Design review of a minibinder against a DUF5675 domain-containing protein

The binder covered a surface of the target made of one helix, the loops beside it and a little of a neighboring strand. Exposed hydrophobic side chains lay among polar and charged ones there, and the 76-residue minibinder met them with its second and third helices. All structures and changes in binding described here were predicted by computation, and none was measured.

Target sequence: MKLTVERFEYGTDYCIGRLYIDGVYFCYTLEDKVREVIGRPTVMWKVTGETAIPEGTYDLVIDYSPHFKKKLPHILDVPGFEGVRLHSGNSPKDTEGCILVGQTWSGNNFIGNSRLVFDSLFQRLSEALEPHQIQVKDSSP

Starting design: GADEAADEAELERLEREFRALGWSVPDVTDVSNDDLMAINERGLRQIVARGQFDFERIDDLYNALEDVAVRRRARR

At the start, the binder's second helix laid Asn33, Leu36 and Met37 against the target's Leu116, with Met37 also reaching Phe26, Gln103 and Val117. From the third helix, Phe55 rested on the target's Phe110, Asp59 hydrogen-bonded to Asn90 and the backbone of Asn113, and Glu66 and Asp67 formed salt bridges with Arg115. Each variant was made from the best design so far and compared with it. All mutations were in the binder.

The first variant, E56Q in the third helix, was a better predicted binder than the starting design. Glu56 had only grazed the target's Lys93 and Phe110, and Gln56 was similarly marginal beside Asn90 and Phe110. The mutation removed a negative charge with little change in size, but such faint contacts did not explain the gain. It was carried forward.

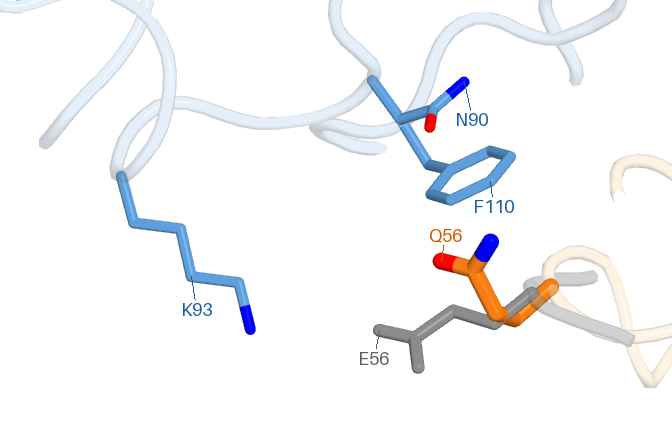
E56Q beside the target's Asn90, Lys93 and Phe110, with the old side chain in gray, the new one in orange and target residues in blue. In every panel, a dashed line is a polar contact in that particular model; some don't hold up in repeat predictions, and the text doesn't count them.

E41Q and F55E together were computed to be favorable. In the second helix, Glu41 had hydrogen-bonded to the target's Gln103, which Gln41 merely brushed. In the third, Phe55 had leaned on the target's Ser106 and Phe110, whereas Glu55 stayed against Phe110 and added a hydrogen bond to Asn108. Glutamate may suit this loop by offering both a short nonpolar stem and a polar tip, though neither mutation was tested alone. Both were kept.

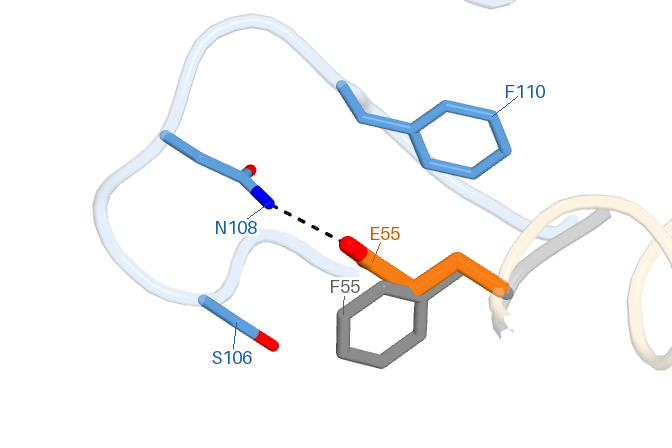
F55E with the target's Ser106, Asn108 and Phe110.

Combining L44D with E66Y gave a far poorer predicted binder, which could not be placed reliably on the target. Leu44, in the second helix, had touched the target's Thr104. Glu66, in the third, had paired with Arg115 and lain against Leu116, hydrogen-bonding to its backbone. With no dependable model of the new contacts, neither mutation could be singled out, and the pair was dropped.

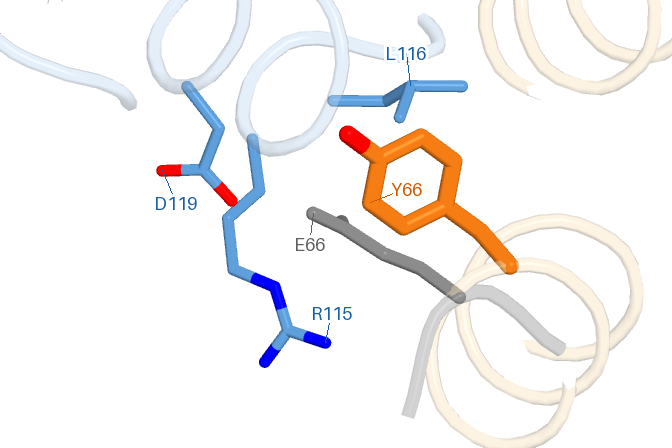
E66Y near the target's Arg115, Leu116 and Asp119, with the variant laid onto the earlier design's pose.

N40T with E66Y was about level with the best design so far by the score. In the second helix, Thr40 kept the hydrogen bond that Asn40 had made to the target's Asn113 and added one to Gln103. Tyr66 gave up the salt bridge but spread across the target's Arg115, Leu116 and Asp119, hydrogen-bonding to the last. Elsewhere, the binder's Asp59 gained contact with Phe110 while its Asn63 lost its hold on Arg115. Gains and losses may have canceled, and the variant was not adopted.

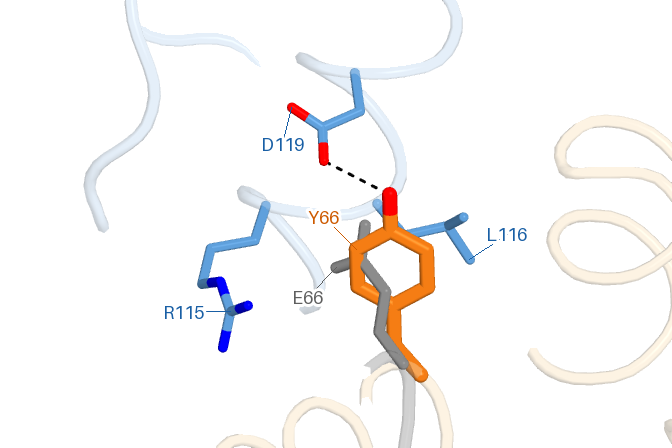
E66Y with the target's Arg115, Leu116 and Asp119.

When N40T was paired with L44D, the result was superior by the score. Thr40 again hydrogen-bonded to both Gln103 and Asn113 of the target, where Asn40 had reached only Asn113. Asp44 sat against the target's Thr104 as leucine had, so that contact did not require a hydrophobic side chain. The added hydrogen bond could have helped, but the gain belonged to the pair, and both mutations were carried forward.

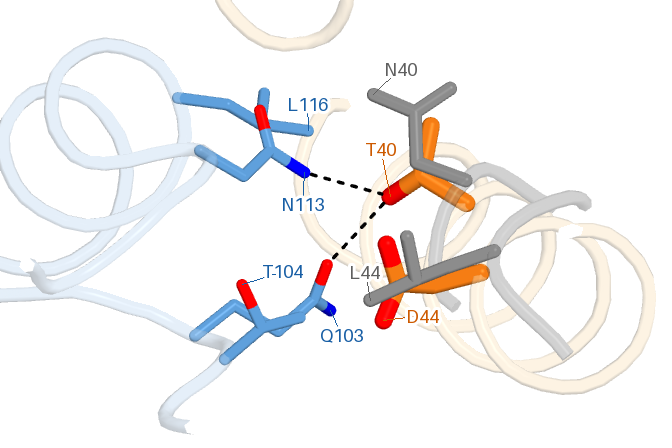
N40T and L44D with the target's Gln103, Thr104, Asn113 and Leu116.

N63K and E66D, both in the third helix, were computed to be strongly unfavorable. Asn63 had lain against the target's Arg115, with a hydrogen bond involving the backbone, while Lys63 found no lasting partner. The binder took a different pose, in which Asp66 formed a salt bridge with the target's Lys33 instead of Arg115. A shorter acid and a new positive charge near the arginine may both have disfavored the original placement. Neither was retained.

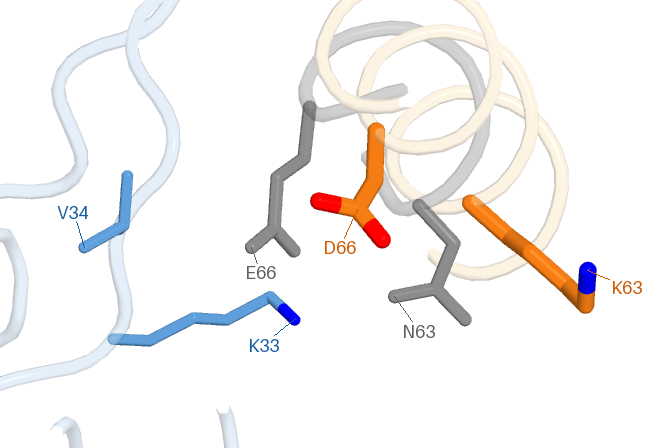
E66D and N63K with the target's Lys33 and Val34, the old binder laid onto the new pose.

On its own, N63Y was far inferior by the score. Tyr63 still touched the target's Arg115 and made a hydrogen bond to Asn90, but the backbone hydrogen bond with Arg115 was gone, as was the bond between the binder's Asp34 and the target's Ser120. The bulky ring may have disturbed how the helices sat, although the contacts hardly accounted for so large a drop. Asn63 stayed.

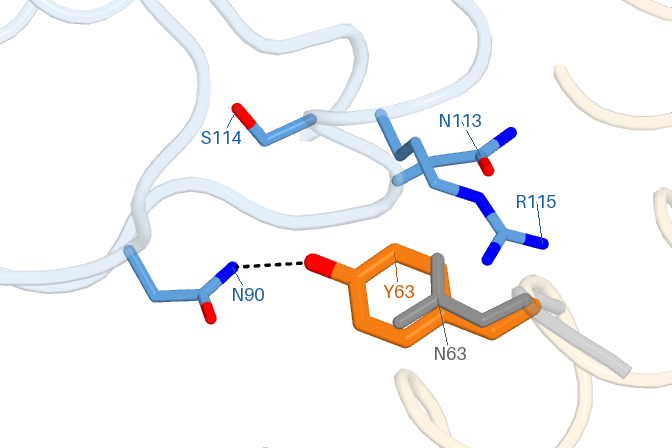
N63Y with the target's Asn90, Asn113, Ser114 and Arg115.

The single mutation D59A made a much poorer predicted binder, with no trustworthy placement on the target. Asp59 had tied the third helix to two target loops through hydrogen bonds to Asn90 and the backbone of Asn113. Alanine's methyl group can make neither bond, which suggested that this carboxylate was an anchor for the interface. The aspartate was left in place.

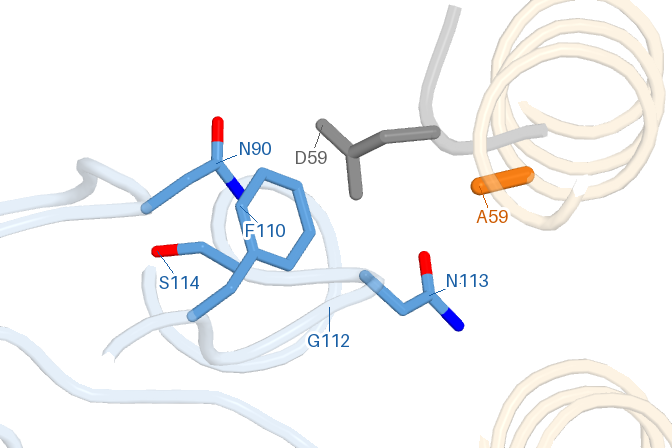
D59A near the target's Asn90, Phe110, Gly112, Asn113 and Ser114, with the variant laid onto the earlier design's pose.

N33L together with Y62L was computed to be highly unfavorable, and the binding mode became uncertain. In the second helix, Asn33 had touched the target's Leu116 and Ser120, and in the third, Tyr62 had rested on Asn113. Leucine removed a polar group from each site and a broad ring from one. Either change could have spoiled the fit, and both were discarded.

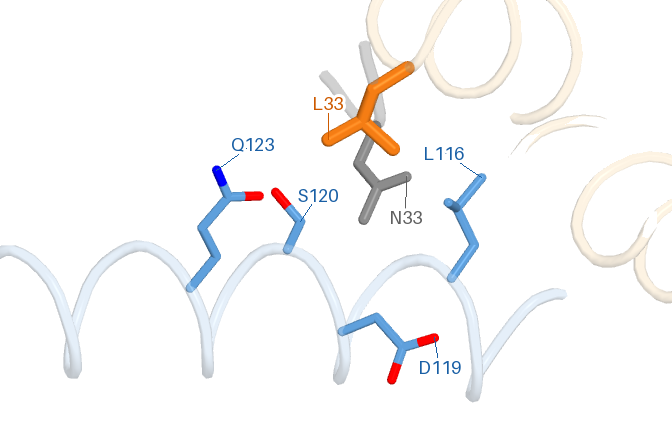
N33L near the target's Leu116, Asp119, Ser120 and Gln123, with the variant laid onto the earlier design's pose.

A variant carrying D34N and E55R came out far inferior by the score. Asp34, in the second helix, had made a salt bridge with the target's Arg124 and a hydrogen bond to Ser120, while neutral Asn34 managed only a hydrogen bond to Arg124. Arg55 remained against the target's Phe110 but hydrogen-bonded to Thr104 in place of Asn108. The lost charge pair was a plausible cause, though the charge reversal at position 55 could also have contributed. Both acids were retained.

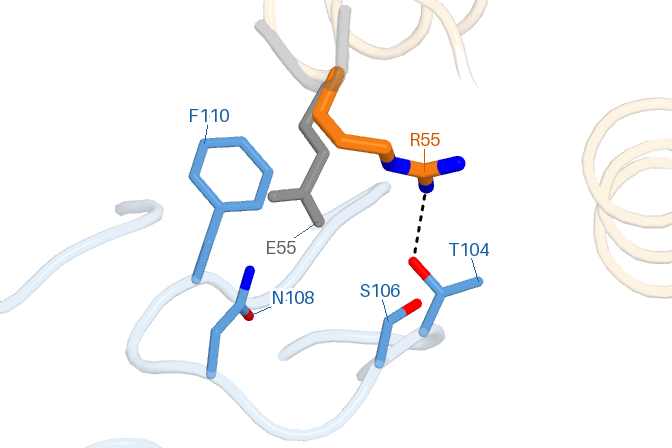
E55R with the target's Thr104, Ser106, Asn108 and Phe110.

With Q41L and E66M, the design was a far poorer predicted binder. The pose shifted, and neither hydrophobic replacement held a consistent target contact. Gln41's contact with the target's Gln103 disappeared, along with Glu66's bonds to Arg115 and Leu116 and Asn63's backbone hydrogen bond with Arg115. Polar interactions seemed to have been surrendered with no packing in return, and the pair was set aside.

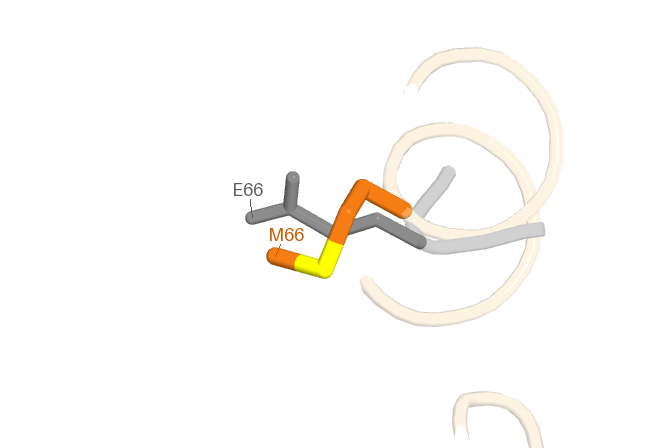
E66M, with the old binder laid onto the new pose and no target residue close enough to be drawn.

A38V and Q41T in the second helix were computed to be very unfavorable, leaving no credible pose. Ala38 had made no regular contact with the target, and Gln41 had touched its Gln103. Valine and threonine both branch at the beta carbon and tend to suit helices less well than the residues they replaced, so the cause may have lain within the binder. The best design so far was unchanged.

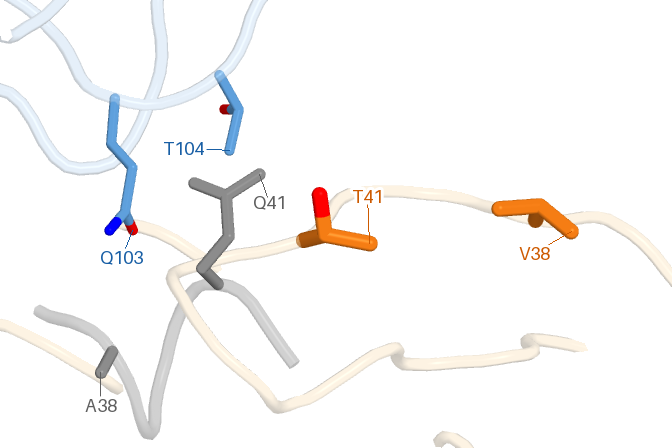
Q41T and A38V near the target's Gln103 and Thr104, with the variant laid onto the earlier design's pose.

T40L alone proved far inferior by the score, and its position on the target was unresolved. Thr40 had hydrogen-bonded to the target's Gln103 and Asn113. Leucine would put a larger, nonpolar group between those amides with no way to bond to them. Since asparagine and threonine had both been accommodated, the site appeared to need a compact polar side chain, and threonine stayed.

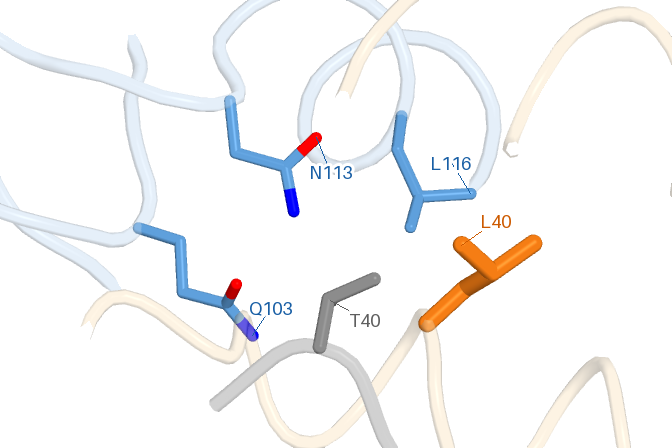
T40L near the target's Gln103, Asn113 and Leu116, with the variant laid onto the earlier design's pose.

E66Y, now made alone in a design containing Thr40 and Asp44, gave a better predicted binder and was carried forward. Glu66 had paired with the target's Arg115 but also sat close to the like charge of Asp119. Tyr66 covered Arg115, Leu116 and Asp119 and hydrogen-bonded to the aspartate, probably turning a repulsion into an attraction. The binder's Asp59 gained contact with Phe110, while Asn63 lost its interactions with Arg115 and Asp34 its bond to Ser120. The benefit depended on context: Tyr66 had fared far worse with Asp44 but no Thr40, and made no headway with Thr40 but no Asp44. The contacts did not explain that dependence.

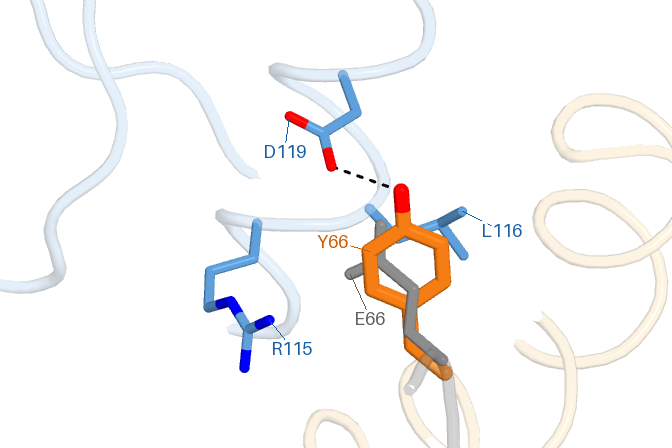
E66Y with the target's Arg115, Leu116 and Asp119.

M37L combined with D59I was computed to be severely unfavorable, and no reliable complex emerged. Met37 had reached from the second helix to the target's Phe26, Leu116 and Val117, a span that shorter, branched leucine might not cover. Isoleucine, like alanine before it, could not make Asp59's hydrogen bonds to the target's Asn90 and Asn113. That loss alone might have been enough, and neither mutation was kept.

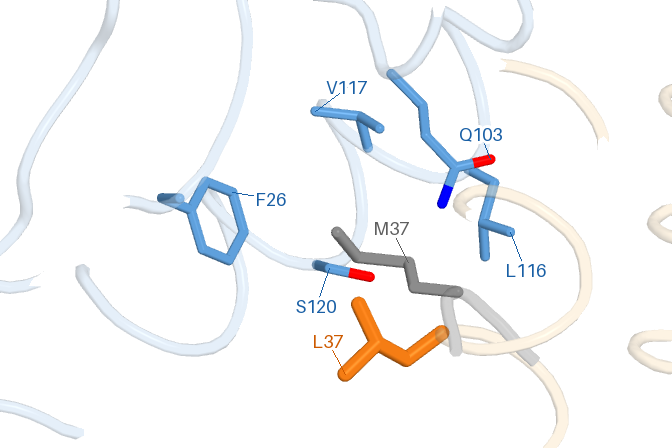
M37L near the target's Phe26, Gln103, Leu116, Val117 and Ser120, with the variant laid onto the earlier design's pose.

Pairing M37L with N63D produced a much poorer predicted binder, again without a well-defined pose. Asn63 by then only skimmed the target's Arg115, so it had little direct contact to lose, which cast suspicion on the loss of Met37's hydrophobic fit. However, Asp63 also added a negative charge near the binder's Asp59 and Asp67, and M37L was never tested alone. The variant was not adopted.

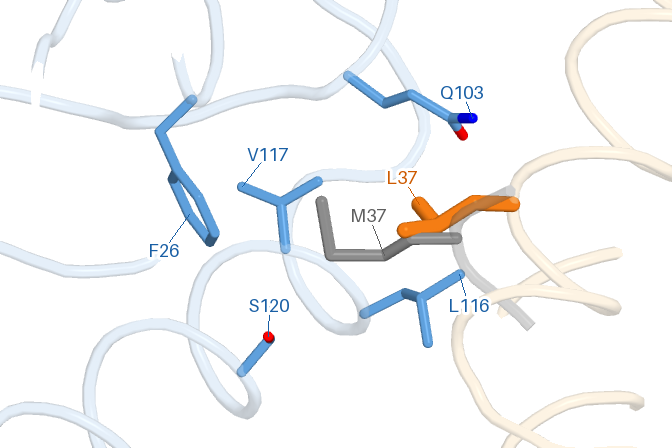
M37L with the target's Phe26, Gln103, Leu116, Val117 and Ser120.

The best design overall carried N40T, E41Q, L44D, F55E, E56Q and E66Y. It was a far better predicted binder than the starting design, and its interface was modelled with confidence.

Final design: GADEAADEAELERLEREFRALGWSVPDVTDVSNDDLMAITQRGDRQIVARGQFDEQRIDDLYNALYDVAVRRRARR

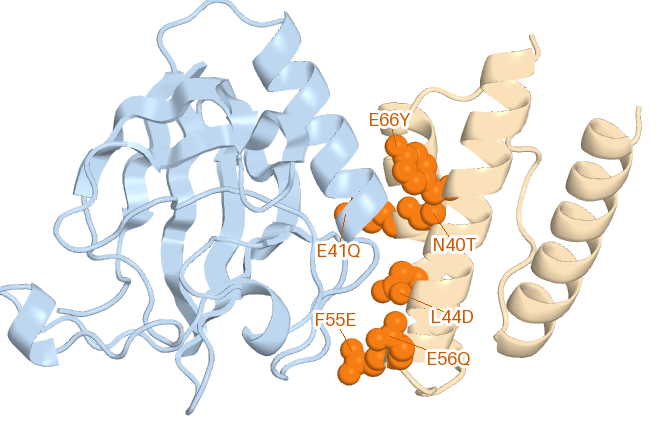
The whole final complex, with the target in pale blue, the binder in pale orange and side chains that differ from the start as orange spheres.

Against this target, the predictions favored a small hydrophobic center surrounded by well-placed polar groups. The target's Leu116 was covered by the binder's Asn33, Leu36, Met37 and Tyr66, with the long, flexible methionine also reaching Phe26 and Val117. The clearest requirements, each supported by a single mutation, were aspartate at position 59 for the target's Asn90 and Asn113 backbone, and a small polar residue such as threonine at position 40 for Gln103 and Asn113. Tyrosine at position 66 suited the surface from Arg115 to Asp119 when Thr40 and Asp44 accompanied it. The favored design also held acids at positions 34 and 67 opposite the target's Arg124 and Arg115, Glu55 and Gln56 beside Phe110, and Tyr62 against Asn113.

The predictions argued against nonpolar replacements at positions 40 and 59 and against a bulky ring at 63. On the weaker evidence of paired mutations, they also disfavored replacing Met37, removing the acids at 34 and 55, and putting beta-branched residues at 38 and 41.